How does a small protein cover a surface where greasy side chains lie among charges and exposed backbone? It has to bury the first while giving the others partners to replace water. That was the problem posed by this site on an acyl-CoA thioesterase from a Myxococcales bacterium.

The target sequence was: MPFVHPMQVRFADTDAQGHMYFANYLTFCDEALAAYMRHIGVPWQALVESGVDMFYRGAKCDYRGSATFEETVSIETRISRIGESSVTSSYVMRDAAGEVLAEAELTSVCVDPKTRQKVRVPDALRDAVAGFEGTP

The starting design, a helical minibinder of 79 residues, was: GKYETLEGPLYYLQAFKYFRFLRNAKNDPEKRKEIIERFKEIMGDEIKELKKAARETKNPLWRKLYEQTIEETEAVLNS

Folding the sequences together gives this model.
């Protein structure tokens, strides 16, 4: 079963025409990833407290439509790949009618947050993702 | 569809993540203190990159995003 996170578009998320800023699709993806991490039992805050953070290194987004103020969008979220130090998360954002608004991919690197040095993806995260997604 | 590589640093997403941590800890002053200290460690140099991106971008929507992030970051850094 895919993980889907609902979010309501707020006034602060929109431009003067009432449409969501395209860069806010990525901030919505960040929120959805945080919810995904909680769902699989590895909340992001707990990961950081254990000494490992994930820094975003790359992003791809295909914008196909726009959401408007007070619309609820759904964000299908999965971790689609885990490398030695990297994590790729993939997103499909849909409007209430089910039409695709955006597809995105964020690449993150696990680091020691104090030194910024790359570290291995923690086994706790790797195992939780494998248990939820199968082998990514 | 078409994919785009984002112009400039993705540090605004790092900032947004920490703003969320602060919202989640609004009733926990000790946890808020820890979050703010770590945010200062992370964003101390990165705010310079955001300011550079805001000056250099030719896209007004990205400029607005960077400027808003800088403003909110500075509010946390001064707290």
């Amino acid at each position: 079963m895919p993980f889907v996170h609902p979010m309501q578009v707020r006034f602060a998320d929109t431009d003067a025409q009432g449409h969501m800023y395209f860069a806010n699709y990525l901030t919505f993806c960040d929120e959805a990833l945080a919810a995904y991490m909680r769902h699989i039992g590895v909340p992001w805050q707990a990961l950081v407290e254990s000494g490992v953070d994930m820094f975003y290194r790359g992003a791809k987004c295909d914008y196909r439509g726009s959401a408007t103020f007070e619309e609820t969008v759904s964000i299908e979220t999965r971790i689609s790949r885990i490398g030695e130090s990297s994590v790729t998360s993939s997103y499909v954002m849909r409007d209430a009618a089910g039409e695709v608004l955006a597809e995105a991919e964020l690449t993150s690197v696990c680091v020691d947050p104090k030194t910024r040095q790359k570290v291995r993806v923690p086994d706790a995260l790797r195992d939780a993702v494998a248990g939820f997604e199968g082998t990514p | 569809g078409k994919y785009e590589t984002l112009e400039g640093p993705l540090y605004y997403l790092q900032a947004f993540k920490y703003f969320r941590f602060l919202r989640n800890a609004k009733n926990d002053p000790e946890k808020r203190k820890e979050i703010i200290e770590r945010f200062k460690e992370i964003m101390g140099d990165e705010i310079k990159e955001l300011k550079k991106a805001a000056r250099e971008t030719k896209n007004p929507l990205w400029r607005k995003l960077y400027e808003q992030t800088i403003e909110e970051t500075e509010a946390v850094l001064n707290s």

Every structure and outcome here was computed, not measured. Each variant was made from the best design so far, which I'll call the template.

We began with F16Y, at a first-helix phenylalanine that rested on target T27. The predicted verdict was neutral for binding, and the template stood. The new hydroxyl hydrogen-bonded to target E31, perhaps only repaying the cost of shedding water.

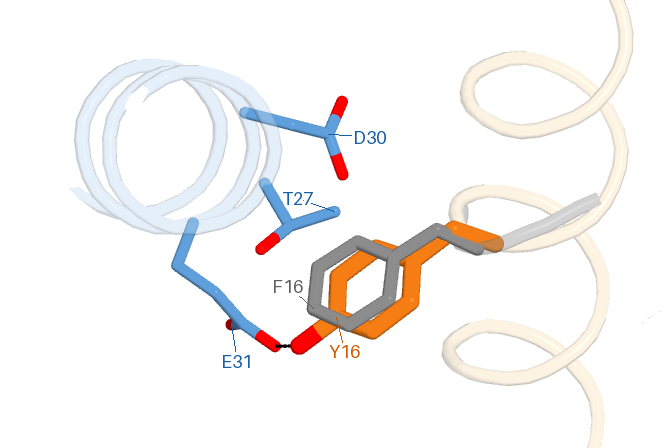
F16Y beside target T27, D30 and E31, with the old side chain gray, the new orange and the target blue. These views use one predicted model apiece and draw its polar contacts as dashes; only those that persist from model to model count as bonds in the text.

Next came L13W, Y18S and K64Y. The leucine had nestled among target L26, T27 and Y56, while the tyrosine and lysine hydrogen-bonded to target D53 and Y21, respectively. Prediction placed this variant far below the template. No reliable pose emerged, so crowding by tryptophan and loss of hydrogen bonds were only possibilities.

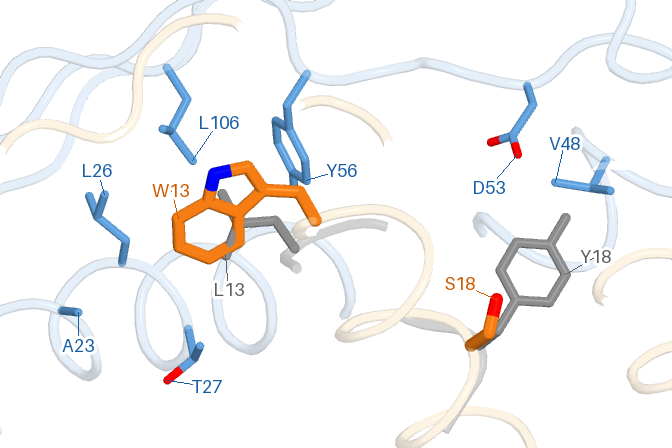
L13W and Y18S, laid onto the earlier pose, near target L26, T27, D53 and Y56.

L13F changed only that leucine among target L26, T27 and Y56. The variant showed far poorer predicted binding. Its placement was again uncertain, but the space probably could not take a rigid aromatic ring.

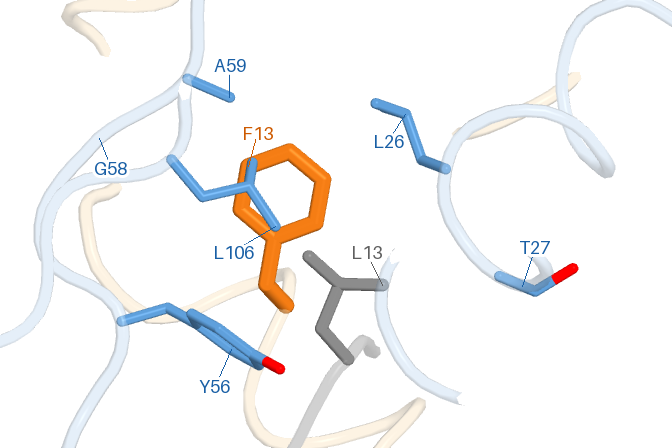
L13F among target L26, T27, Y56 and L106.

I35L altered a second-helix residue that grazed target Q45. The modelled interaction was essentially unaffected. Leucine stayed just as peripheral, and a new hydrogen bond from binder R38 to the target V48 backbone brought no evident benefit.

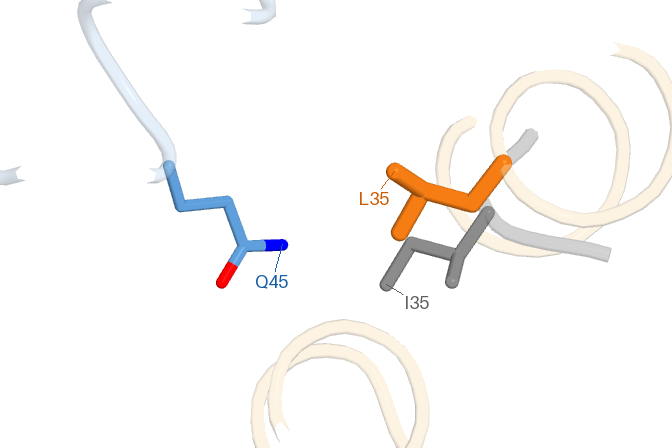
I35L beside target Q45.

K2F replaced a loop lysine whose backbone hydrogen-bonded to target D62. The computed verdict was neutral. Phenylalanine found no lasting partner and binder L6 lost its packing, but binder Y12 and Q14 gained hydrogen bonds to the target backbone, possibly compensating.

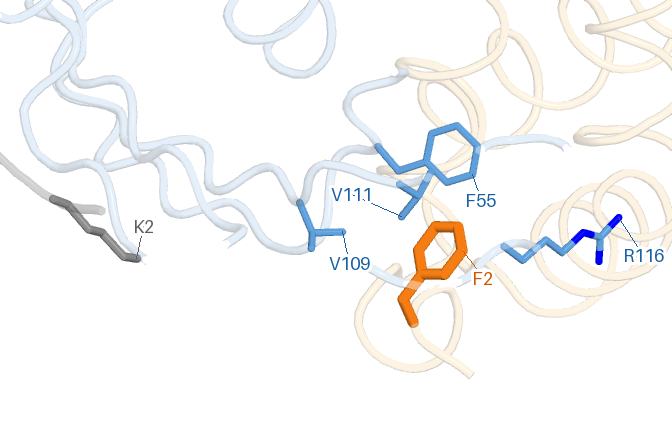
K2F, with the old binder laid onto the new pose, near target F55, V109, V111 and R116.

Y3Q, Q14M and F16L changed residues lying against target D62, F55 and T27, respectively. The trio fell below the template in prediction. Without a dependable pose, no single replacement could be blamed.

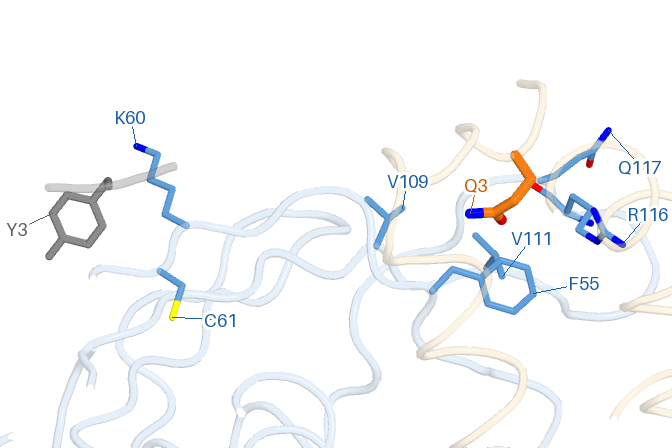
Y3Q, laid onto the earlier pose, with target residues including F55, K60 and C61.

E4D shortened a loop residue that paired, backbone to backbone, with target C61. This variant showed about the same expected binding. Aspartate merely brushed target A59, suggesting that the pairing was dispensable.

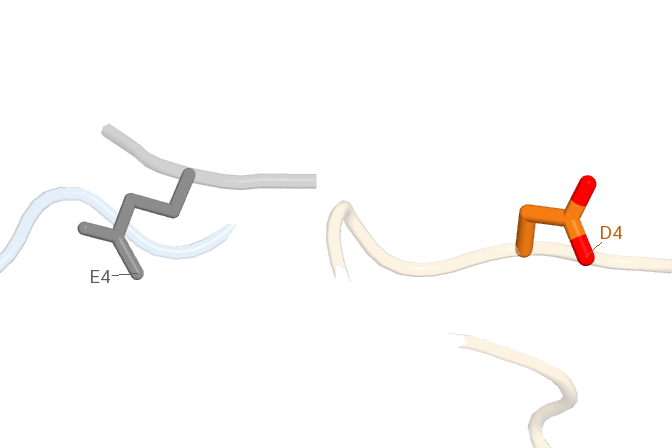
E4D, with the old binder laid onto the new pose and no target residue close enough to draw.

L61Q replaced a third-helix leucine that leaned on target Y21. The predicted interaction benefited, and this variant became the template. Glutamine leaned on the same ring, so the contacts did not explain the gain, though an amide may suit a partly exposed position.

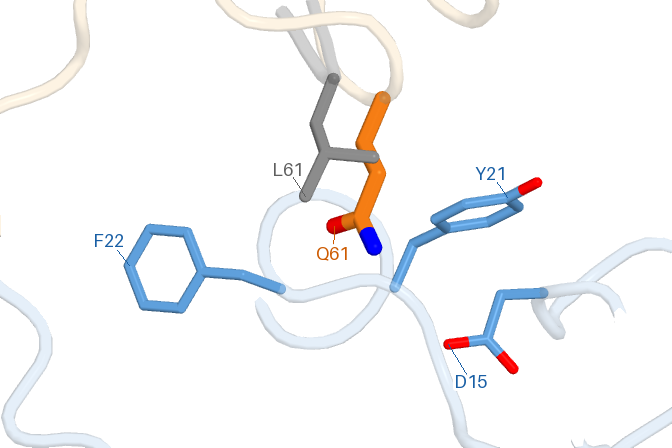
L61Q near target D15, Y21 and F22.

F16Y then returned alongside N24E, where the old residues touched target T27 and, faintly, Q45. The pair was predicted to stabilize binding and was carried forward. Binder Y16 lay across target T27, D30 and E31, hydrogen-bonding to the last; binder E24 formed a salt bridge with target R38; and binder L13 reached target L106. Since F16Y alone had been neutral, the salt bridge was a plausible cause, but N24E was never tried alone.

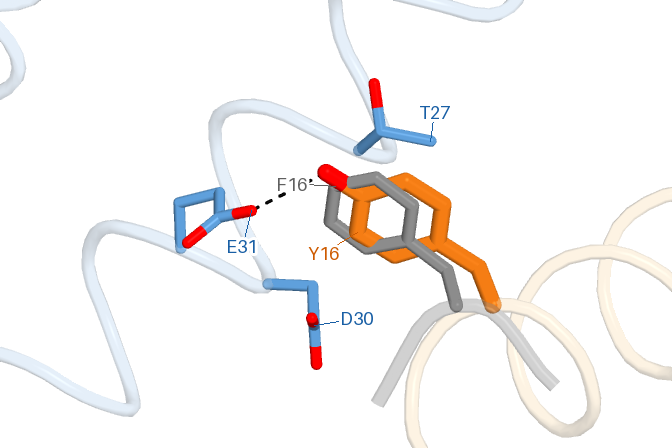
F16Y against target T27, D30 and E31.

I35L was tried on this template, where isoleucine still skimmed target Q45. Prediction placed it below the template. Leucine made the same glancing contact, leaving unexplained why a once neutral replacement now carried a cost.

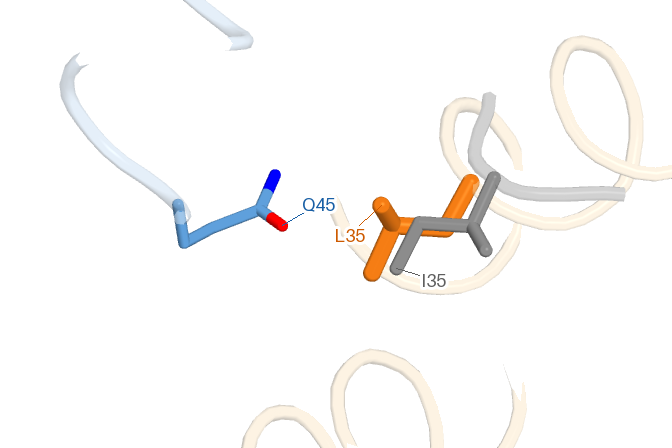
I35L next to target Q45.

L13G removed the side chain seated among target L26, T27, Y56 and L106. The variant showed far poorer modelled binding. Glycine scarcely reached target Y56, and binder I42 left target F55. Glycine probably opened a cavity and loosened the helix; taken with L13F, this suggested a space fitted to leucine.

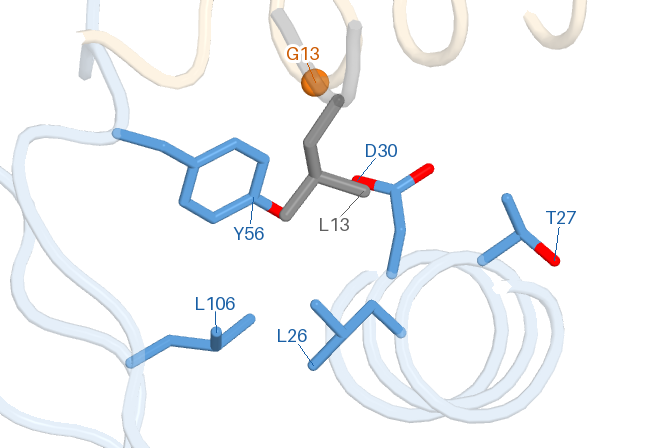
L13G among target L26, T27, Y56 and L106.

Y16R exchanged the ring covering target T27, D30 and E31. The computed interaction suffered. Arginine only brushed target N24 and T27, and binder L13 lost touch with T27. Despite the nearby acids, this position apparently valued a flat ring over a positive charge.

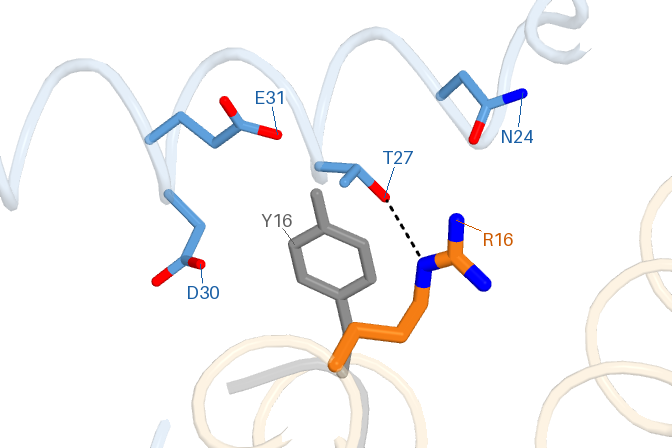
Y16R near target N24, T27, D30 and E31.

R23T replaced an arginine salt-bridged to target E31. The predicted verdict was destabilizing. Threonine, short and uncharged, made no steady contact, and binder L13 left target L106. Binder R20 picked up a bridge to E31, apparently without making up the loss.

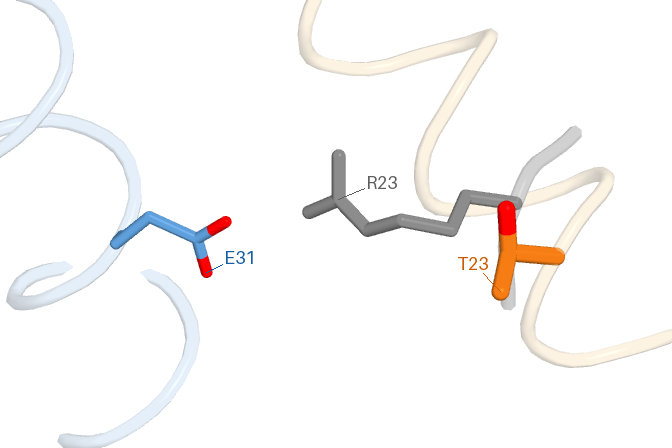
R23T beside target E31.

E24K and R38K came together. The glutamate had paired with target R38, while the binder's own R38 lay against target V48 and P113. The variant ranked far below the template in prediction. Binder K38 still held target V48, but binder K24 now faced the target's positive R38, and binder R23 lost its salt bridge. Repulsion was a likely contributor, though neither replacement was isolated.

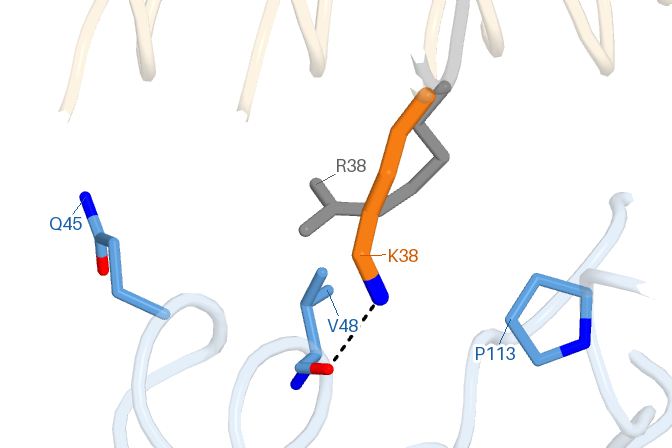
Binder R38K near target Q45, V48 and P113.

L10I, Y16F and K17E followed. The leucine had covered target Y56 through A59, and the tyrosine hydrogen-bonded to target E31. The lysine touched target W44, bridged to D53 and bonded to the M54 backbone. This variant showed far poorer expected binding. Isoleucine lost target A59, phenylalanine lost the hydrogen bond, and glutamate gave up both polar links while approaching target D30. Acid beside acid seemed the likeliest trouble, but the effects could not be separated.

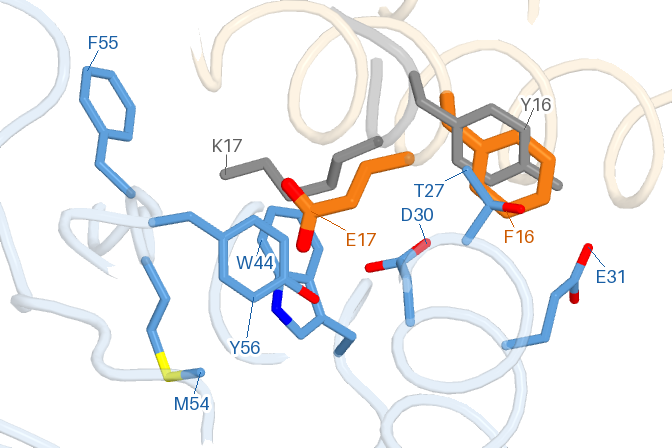
K17E and Y16F near target T27, D30, E31, W44 and M54.

K31L, E34L and E41L put leucines along the second helix. Binder K31 had bridged to target E49, E34 had no regular partner, and E41 grazed target K114 and R116. The predicted interaction benefited, and all three entered the template. L31 settled on target W44, Q45 and E49, L34 on target V48 and E49, and L41 on target K114, with its backbone bonded to R116. Broader nonpolar burial may have outweighed the lost salt bridges, including that between binder K17 and target D53.

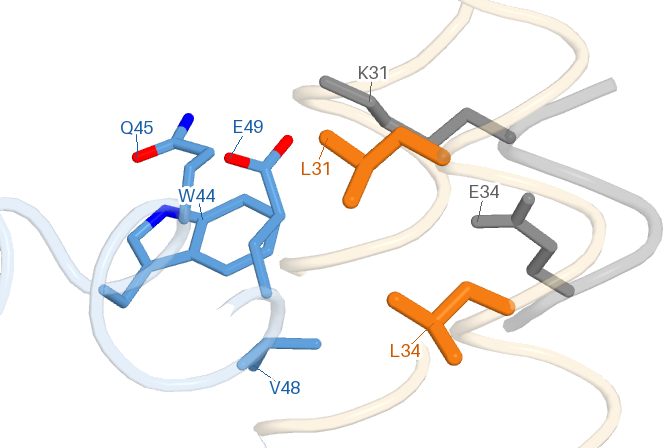
K31L and E34L against target W44, Q45, V48 and E49.

F21L replaced a first-helix ring spanning target W44 and V48. The computed verdict was destabilizing for binding. Leucine reached only W44, and binder E24 and I35 lost their hold on that tryptophan. Although binder K17 regained its salt bridge, the patch seemed to need the larger ring.

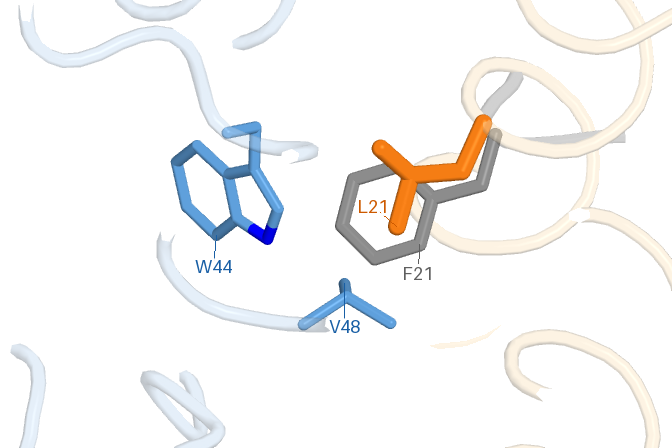
F21L beside target W44 and V48.

The best design therefore carried F16Y, N24E, K31L, E34L, E41L and L61Q. It had a confidently modelled interface and was predicted to bind far better than the start.

Its sequence was: GKYETLEGPLYYLQAYKYFRFLREAKNDPELRKLIIERFKLIMGDEIKELKKAARETKNPQWRKLYEQTIEETEAVLNS

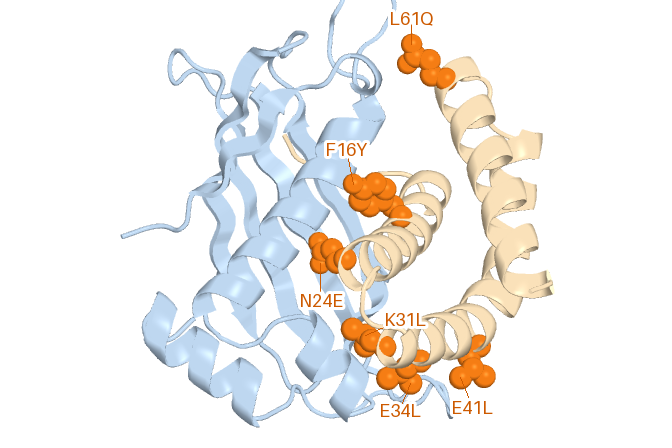
The final complex, with the target pale blue, the binder pale orange and side chains that differ from the start as orange spheres.

So what did this target want? The predictions favored a first helix with leucine at binder position 13, fitted among target L26, T27, Y56 and L106, and aromatic rings at 16, over target T27, and 21, across target W44 and V48. Around that core they favored complementary charges: arginine at 23 facing target E31 and, judging only from combined replacements, glutamate at 24 facing target R38 and lysine at 17 near the target M54 backbone. Leucines at binder positions 31, 34 and 41 were favored as a group, as was glutamine at 61, while positions 2 and 4 tolerated the replacements tried.

The predictions argued against an aromatic ring or glycine at binder position 13, giving up the rings at 16 or 21, and, in the later template, leucine at 35. More tentatively, they warned against placing a like charge beside target D30 or R38.